Design review of an antibody Fv against an Acinetobacter cupin

The starting design was an antibody Fv set against the strands, loops and short helical stretches of a cupin type-2 domain-containing protein from Acinetobacter. Every verdict on binding comes from a prediction, and the structures too were computed, not measured.

Target: MTNQAFQPFKMQAHLIGLHVENFKTTIESIHNKARSQADWIIGLKDFESTQALHGHYWEKHPKGDETLLLLSGKILLSYCDGQFQNIQSVMLQAGEVIVVPQNTWHRLEVHEAGQLMFFTPAQGSKIEKVEGEADV

Starting design: VH: EVQLVESGGGLVQPGGSLRLSCAASGYTFSNYLIHWVRQAPGKGLEWIGGISILSGFTIFSPKFKGRFTISADTSKNTAYLQMNSLRAEDTAVYYCARFDPFSENNYWGQGTLVTVSS VL: DIQMTQSPSSLSASVGDRVTITCRASSSDSSIILHWYQQKPGKAPKLLIYSIDSLKSGVPSRFSGSRSGTDFTLTISSLQPEDFATYYCQQYLFDDERTTFGQGTKVEIK

Co-folded model of the target and the binder:
Amino acid sequence: MTNQAFQPFKMQAHLIGLHVENFKTTIESIHNKARSQADWIIGLKDFESTQALHGHYWEKHPKGDETLLLLSGKILLSYCDGQFQNIQSVMLQAGEVIVVPQNTWHRLEVHEAGQLMFFTPAQGSKIEKVEGEADV
Amino acid sequence: EVQLVESGGGLVQPGGSLRLSCAASGYTFSNYLIHWVRQAPGKGLEWIGGISILSGFTIFSPKFKGRFTISADTSKNTAYLQMNSLRAEDTAVYYCARFDPFSENNYWGQGTLVTVSS
Amino acid sequence: DIQMTQSPSSLSASVGDRVTITCRASSSDSSIILHWYQQKPGKAPKLLIYSIDSLKSGVPSRFSGSRSGTDFTLTISSLQPEDFATYYCQQYLFDDERTTFGQGTKVEIK
């Protein structure tokens, strides 16, 4: 780890790792996400389509809540039970924040391109492909 | 059109070194990882590692960590595989590839043959 | 890390046969993403199926992919002459750039 104190960086290829044991912050490659030792990660995604947010998959985070901050664009957030039934949806608009409770299956569909900041447990994420939906 | 073209293969003696190149075109080079995969004659595909062009981070299969290095030159839209202390079992066709876990956008070069023989 | 065991290593079949090839994961991790490739001698691999069961554009509908627990399956419903080739699975975990290939299955004419 290089010295990160007082050195600005661009978020384009990075994640911010938060470590609860020592309250330290790490700057990590977005491509090293699976190897992160952080408890939480913060990232920024530019998105143009549902595929850019992995929205053809249900996702859940058993180890903690996920916070989503929409900086621009428009996203439909859907969530469901463990059998992928009883689907509920909420539209997220630019400037809005939503908390997805831990261990909740959810997915994101893009209605307008934009930027999303996510605050996510670093480990333990699970996915399931949405049945019958064509990739685009 | 996305294209990946490998070069730099050839005959090399055991203990020698060789650098392979992967020239990329038809897309914004810095936006994607480049992976290296090899295939020994009559054998299966074997992932070696890859590089994030944007960040410079490399990842490796445990088998190859420490033996090979991967780099890139964004001014030339080219990734490199540096192979040192080559052995006969490193004889293979070497491919570079751009993979996408979530879409059909999957691109391979034609491969370059490396032969390690005395 | 997840180990993928591909079976069989080879099989013999006739035109028109239903062919099934399996990649088995060492665990039932729900975050596994898997692709299927076809490779002919002297050529780079060609993607057939991505994301477990999605057919690549231009690939014939006789190819399909599925998952049951730890088993990922490629099925060719009615084998054609051009389908004699070697097939590989490729595995990722979600949010992981690392990947592995199965050892391959050679489909030969009977």
């Amino acid at each position: 780890m290089t010295n990160q104190a007082f050195q600005p960086f661009k978020m384009q290829a990075h994640l911010i790792g938060l470590h609860v044991e020592n309250f330290k912050t790490t700057i990590e490659s977005i491509h090293n996400k699976a190897r992160s030792q952080a408890d939480w990660i913060i990232g920024l995604k530019d998105f143009e389509s549902t595929q850019a947010l992995h929205g053809h998959y249900w996702e859940k985070h058993p180890k903690g809540d996920e916070t989503l901050l929409l900086l621009s664009g428009k996203i439909l957030l859907s969530y469901c039970d463990g059998q992928f039934q009883n689907i509920q949806s909420v539209m997220l608009q630019a400037g809005e924040v939503i908390v997805v409770p831990q261990n909740t299956w959810h997915r994101l569909e893009v209605h307008e391109a934009g930027q999303l900041m996510f605050f996510t447990p670093a480990q333990g994420s699970k996915i399931e492909k949405v049945e019958g939906e064509a990739d685009v | 059109e996305v294209q990946l073209v490998e070069s730099g293969g050839g005959l090399v003696q055991p203990g020698g070194s060789l650098r392979l190149s992967c020239a990329a075109s038809g897309y914004t080079f810095s936006n994607y990882l480049i992976h290296w995969v090899r295939q020994a004659p009559g054998k299966g595909l074997e992932w070696i590692g890859g590089i994030s062009i944007l960040s410079g981070f490399t990842i490796f299969s445990p088998k190859f960590k420490g033996r090979f290095t991967i780099s890139a030159d964004t001014s030339k839209n080219t990734a490199y595989l540096q192979m040192n202390s080559l052995r006969a079992e490193d004889t293979a066709v070497y491919y570079c590839a751009r993979f996408d876990p979530f879409s059909e956008n999957n691109y391979w070069g034609q491969g370059t043959l490396v032969t390690v023989s005395s | 890390d997840i180990q993928m065991t591909q079976s069989p290593s080879s099989l013999s079949a006739s035109v028109g046969d239903r062919v099934t090839i399996t990649c088995r994961a060492s665990s039932s991790d729900s975050s596994i993403i898997l692709h299927w490739y076809q490779q002919k001698p002297g050529k780079a691999p060609k993607l057939l199926i991505y994301s477990i069961d999605s057919l690549k554009s231009g690939v014939p509908s006789r190819f399909s992919g599925s998952r049951s627990g730890t088993d990922f399956t490629l099925t060719i419903s009615s084998l054609q002459p051009e389908d004699f080739a070697t097939y590989y699975c490729q595995q990722y975990l979600f949010d992981d750039e690392r990947t592995t290939f199965g050892q391959g299955t050679k489909v030969e004419i009977k």

Binder residues are marked HC (heavy chain) or LC (light chain) and numbered sequentially along each chain; unmarked residues are the target's. HC CDR-H2 lay over S29, H31 and N32, while CDR-H3 reached H54 and Y57. LC CDR-L1 and CDR-L2 faced the strand from K126 to K129, and CDR-L3 spanned H31, K33 to R35, E59 and I127. Each variant was made from the incumbent, the best design so far, and compared with it.

Variant 1. With HC F102→L in place, the starting design remained the better predicted binder. The CDR-H3 phenylalanine had packed against H54 and Y57, and a leucine probably could not match its broad, flat face against those rings. The variant had no reliable pose to confirm this.

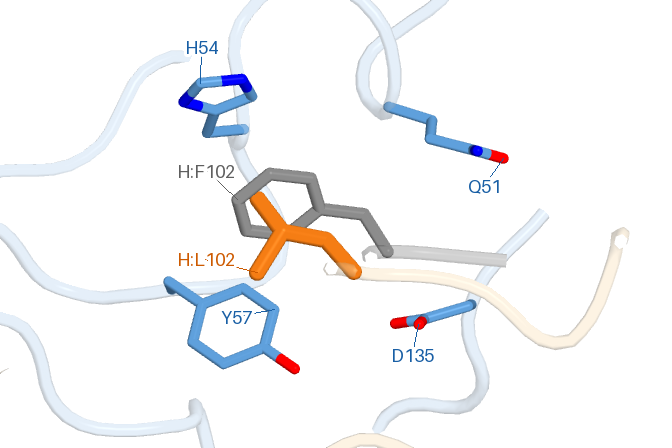
HC F102→L near Q51, H54, Y57 and D135, with the old side chain gray, the new one orange and target residues blue. The close-ups each come from a single predicted structure, whose polar contacts are dashed; the text counts only contacts that most of the models share.

Variant 2. The binder was changed by HC S55→M / LC S54→Y, and predicted binding suffered. These serines had hydrogen-bonded to S29 and K129, respectively. Larger side chains may have fitted those polar spots poorly, but the pose was uncertain and neither replacement could be singled out.

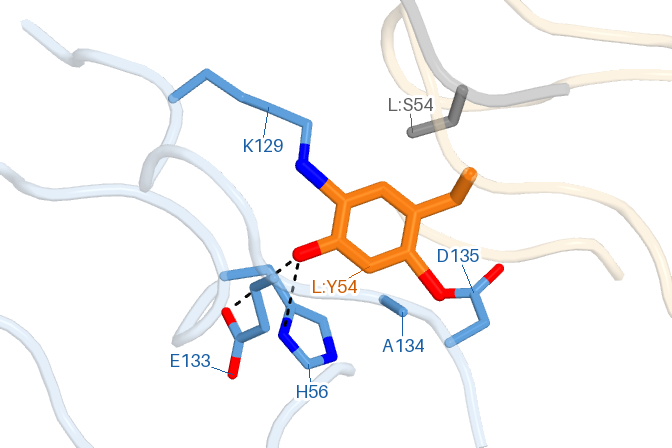
LC S54→Y near H56, K129 and E133 to D135.

Variant 3. Predicted affinity following HC F102→E / LC S51→K / LC F94→M turned out lower. This removed the rings that had packed on H54 from both chains, and put a positive charge where LC S51 had bonded to Y57 and the backbone of K129. Lost packing and repulsion from K129 were both plausible, though no dependable pose emerged.

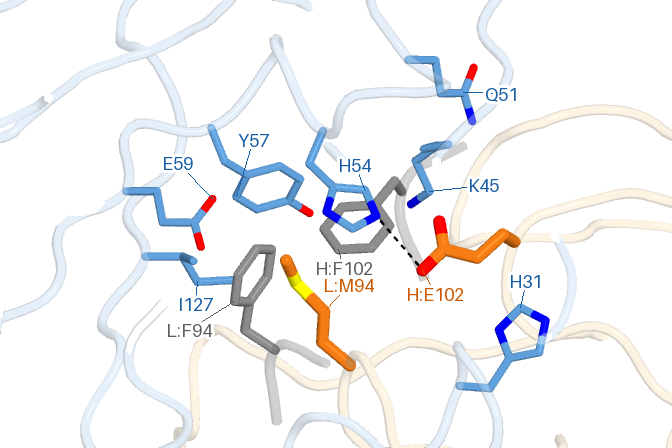
LC F94→M and HC F102→E among target residues including H54, Y57, E59 and I127.

Variant 4. Once LC F94→Y was made, the incumbent was outperformed as a predicted binder. The CDR-L3 ring still packed on E59, S125 and I127, though no longer on H54, and gained a hydrogen bond to E59. Giving that carboxylate a hydroxyl partner apparently outweighed losses in CDR-H2, where HC S52 and HC S55 gave up their bonds to H31 and S29. This became the incumbent.

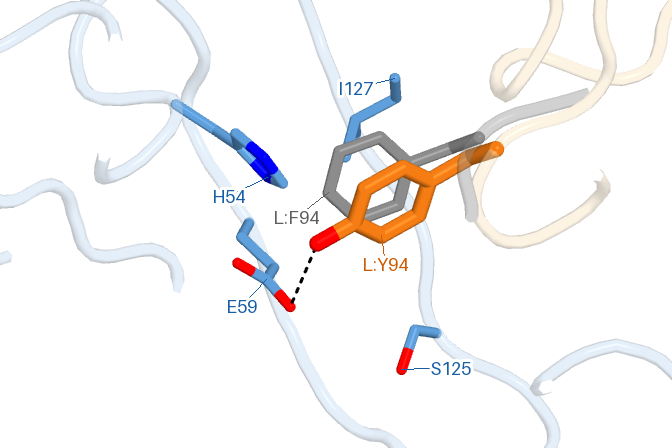
LC F94→Y with H54, E59, S125 and I127.

Variant 5. The replacement HC P101→K brought a large impairment in predicted binding. The proline had made no steady target contact, and the variant could not be placed with confidence, so contacts did not explain the result. Proline restricts the backbone and may have held CDR-H3 in shape for the adjacent HC F102.

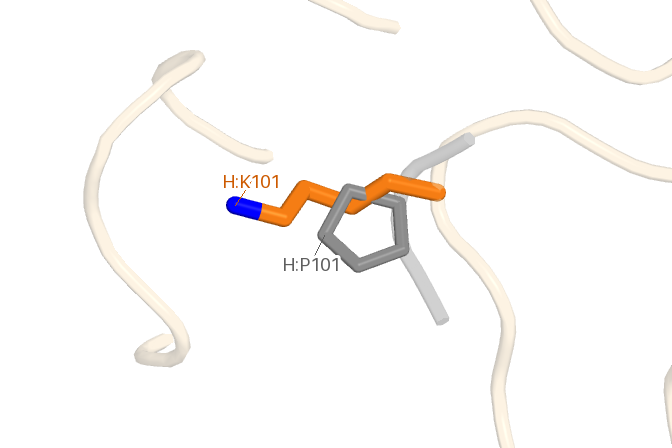
HC P101→K, with no target residue close enough to be drawn.

Variant 6. Affinity after HC S103→Q / LC D95→W was computed to be lower. HC S103 had rested against Q51, while LC D95 had formed a salt bridge with K33 and a backbone hydrogen bond with A34. Tryptophan could not keep the bridge and may have crowded the site, but the pair gave no trustworthy pose.

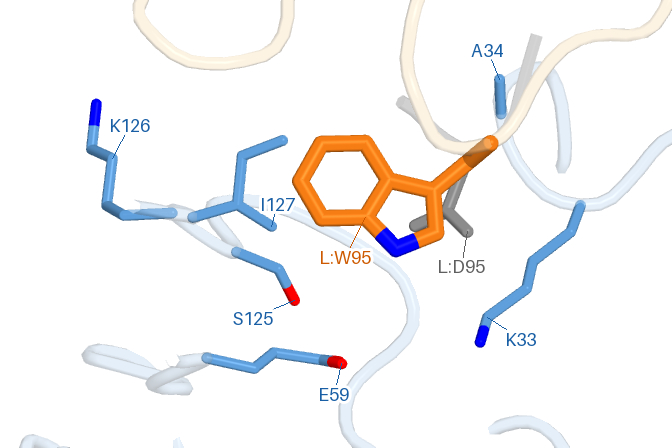
LC D95→W near K33, A34, E59 and S125 to I127.

Variant 7. With HC S55→D / LC S51→E, the incumbent was far surpassed in predicted binding. HC D55 restored a hydrogen bond to S29, which the serine had by then only grazed, and nearby HC F57 gained packing on S29 and H31, although HC L54 left A13. LC E51 kept its contacts with Y57 and the K129 backbone and added a hydrogen bond to H56. Both carboxylates seemed to reach partners better than serine had, so the credit could not be divided. Both were carried forward.

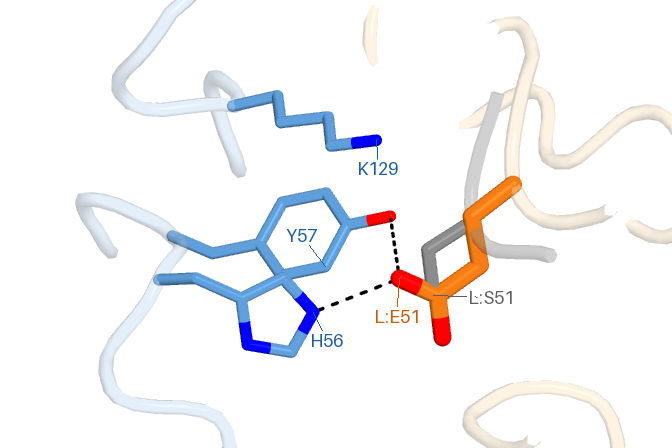
LC S51→E with H56, Y57 and K129.

Variant 8. The binder received HC F57→L / HC S103→H / LC S54→N, and a steep decline in predicted binding followed. HC L57 packed on R35 instead of covering S29, H31 and N32, and LC N54 only brushed K129, where serine had made a hydrogen bond. HC H103 packed more closely on Q51, apparently too little to offset those losses.

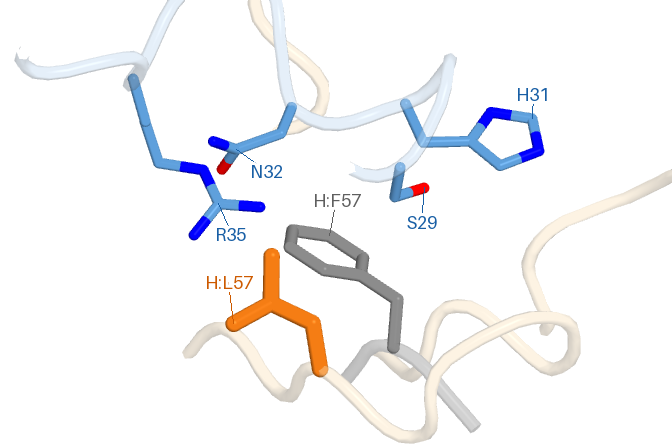
HC F57→L with S29, H31, N32 and R35.

Variant 9. Modelled affinity following LC E97→D was essentially unchanged. The shorter acid kept the hydrogen bond to H31 but no longer packed against it, and LC D1 picked up a salt bridge with R35. Either acid seemed able to serve H31, and the incumbent stayed.

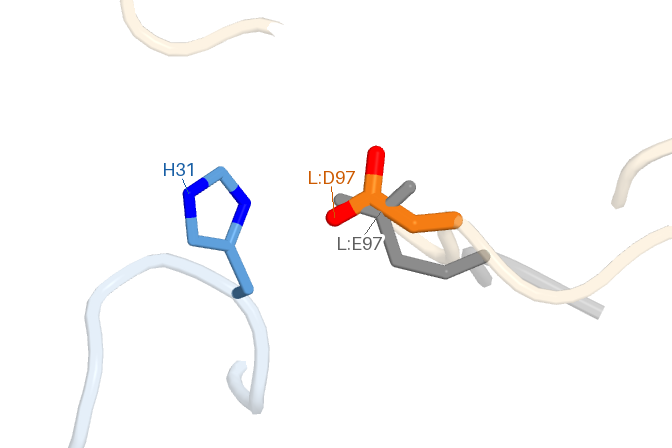
LC E97→D beside H31.

Variant 10. When LC I33→V / LC D53→H / LC R98→Y went ahead, the incumbent remained the better predicted binder. The smaller LC V33 lost touch with I127, and LC H53 traded a salt bridge with K129 for contacts with E133. LC E51 took up a bridge to K129 but released H56, and LC D95 lost its backbone bond to A34. LC Y98 packed on R35 without arginine's like charge, yet that relief apparently did not cover the losses.

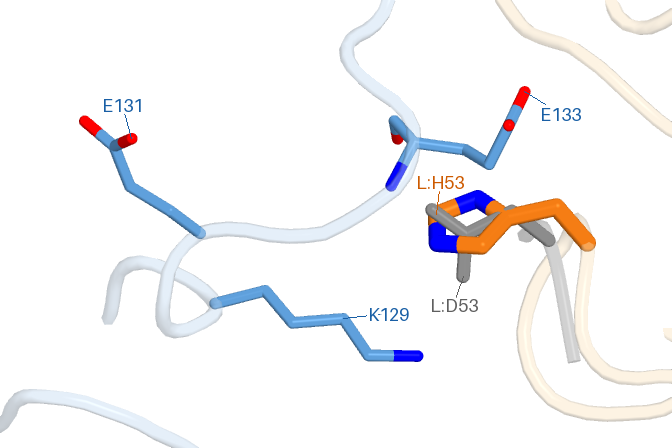
LC D53→H with K129, E131 and E133.

Variant 11. The design was altered by HC D55→E / LC S30→N / LC D96→N, and predicted binding fell sharply. The original residues had bonded to S29, bonded to the I127 backbone and packed on A34, respectively. Each change was chemically modest, which suggested sensitivity to reach or charge, but without a credible pose the cause stayed open.

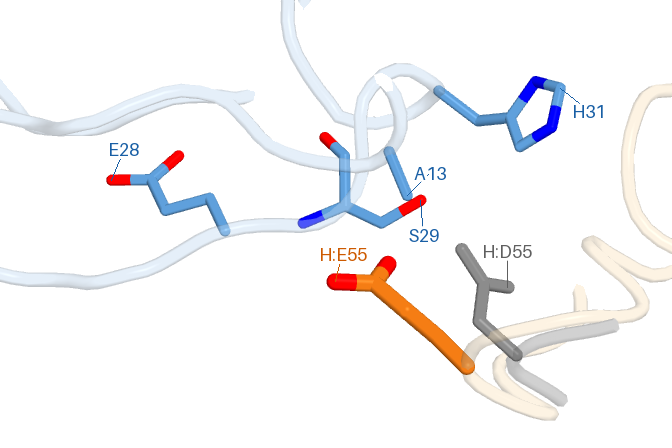
HC D55→E near A13, E28, S29 and H31, with the variant laid onto the earlier design's pose.

Variant 12. Expected affinity after HC L33→I / LC D95→G / LC D96→E stayed about level. HC I33 still packed on H31. LC G95 lost the side-chain contacts with K33 but kept the backbone bond to A34, while LC E96 exchanged packing on A34 for a salt bridge with R35. One bridge may have paid for the other, and the incumbent was retained.

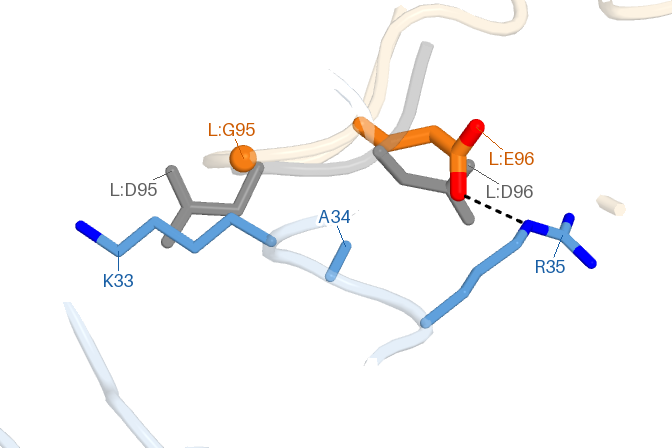
LC D95→G and LC D96→E with K33, A34 and R35.

Variant 13. With HC D100→E / LC S54→D / LC E97→D introduced, the incumbent was overtaken in predicted binding. LC D54 turned a hydrogen bond with K129 into a salt bridge. That was the likeliest source of the gain, though unproven: HC position 100 had no steady contact either way, and LC D97, still bonded to H31, had been neutral alone. The bond to the I127 backbone passed from LC S30 to LC S31, and LC E51 let go of H56. All three replacements were kept.

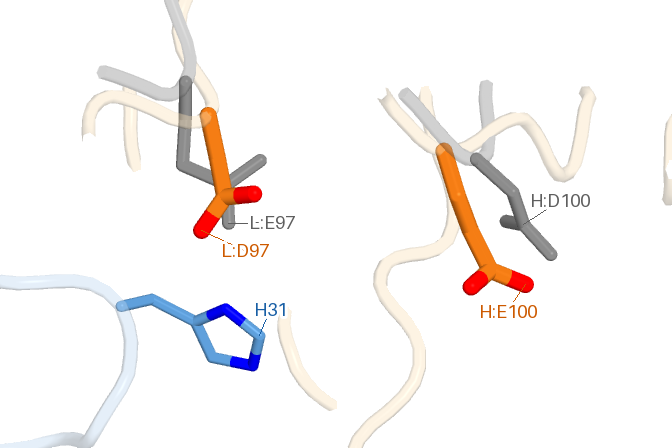
LC E97→D and HC D100→E, with H31 drawn from the target.

Variant 14. The binder was changed by HC N31→D / LC E51→S / LC R98→P, with a severe loss of predicted binding. HC D31 no longer packed on I30 or bonded to H31 through the backbone. LC S51 stayed against Y57 and K129 but lacked the glutamate's bond to Q51, and LC P98 left R35. The pose shifted and LC Y94 stopped packing on E59, so the damage was probably spread across the interface.

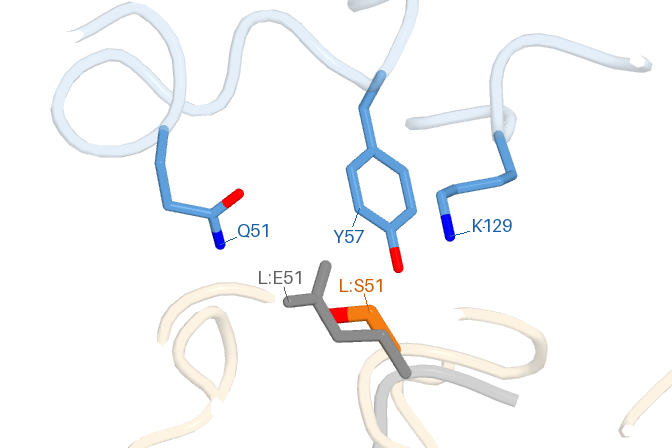
LC E51→S with Q51, Y57 and K129.

Variant 15. Predicted affinity following HC D55→P came out lower. Proline only skimmed H14 and S29, and HC F57 lost its packing on H31, although LC D29 gained a salt bridge with K126. This lone replacement supported a role for the aspartate's bond to S29, though proline may also have distorted CDR-H2.

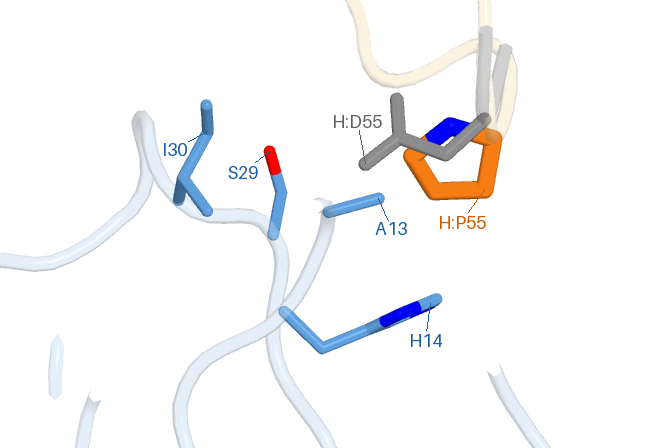
HC D55→P with A13, H14, S29 and I30.

Variant 16. After LC S30→N / LC S31→R, the incumbent was still the stronger predicted binder. The CDR-L1 serines had bonded to E128 and the I127 backbone, respectively. LC N30 took over the backbone bond, while LC R31 made only glancing contact with S125 and I127. Despite some new contacts elsewhere, LC I33 moved from I127 to Y57, LC Y94 left S125 and HC D55 lost its bond to S29, suggesting that the bulkier loop unsettled the fit.

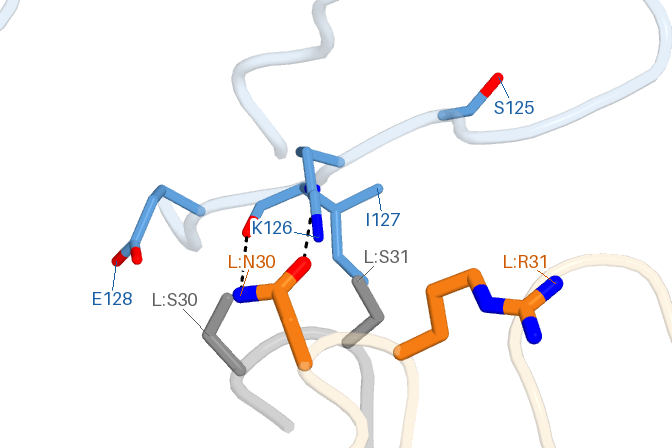
LC S30→N and LC S31→R with S125, K126, I127 and E128.

The best design overall was variant 13, which carried HC S55→D / HC D100→E / LC S51→E / LC S54→D / LC F94→Y / LC E97→D. It was predicted to bind far better than the start, with a confidently modelled interface.

Final design: VH: EVQLVESGGGLVQPGGSLRLSCAASGYTFSNYLIHWVRQAPGKGLEWIGGISILDGFTIFSPKFKGRFTISADTSKNTAYLQMNSLRAEDTAVYYCARFEPFSENNYWGQGTLVTVSS VL: DIQMTQSPSSLSASVGDRVTITCRASSSDSSIILHWYQQKPGKAPKLLIYEIDDLKSGVPSRFSGSRSGTDFTLTISSLQPEDFATYYCQQYLYDDDRTTFGQGTKVEIK

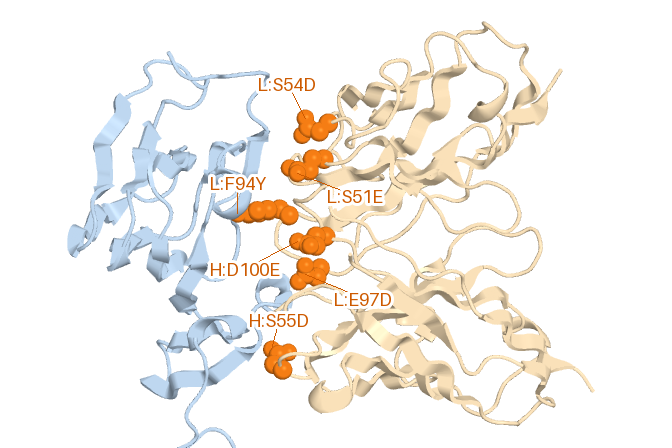
The whole final complex, with the target pale blue, the binder pale orange and side chains that differ from the start as orange spheres.

The predictions favored aromatic rings surrounded by well-placed acids. The clearest evidence, from single replacements, was for tyrosine at LC 94 bonding to E59, phenylalanine at HC 102 against H54 and Y57, proline beside it at HC 101, and aspartate over proline at HC 55 facing S29. Combined replacements pointed less firmly to phenylalanine at HC 57 over S29, H31 and N32, isoleucine at LC 33 on I127, glutamate at LC 51 by Q51 and Y57, and aspartates at LC 53 and LC 54 for K129. They also favored keeping HC N31 and the small serines at LC 30 and LC 31.

There was latitude at LC 97, where either acid served H31, and apparently at HC 33, LC 95 and LC 96, which tolerated a joint change. The predictions argued against swapping the interface rings for non-aromatic side chains, adding positive charge near K126 and K129, and putting bulkier residues at the short polar contacts of HC 55, LC 30, LC 31 and LC 54.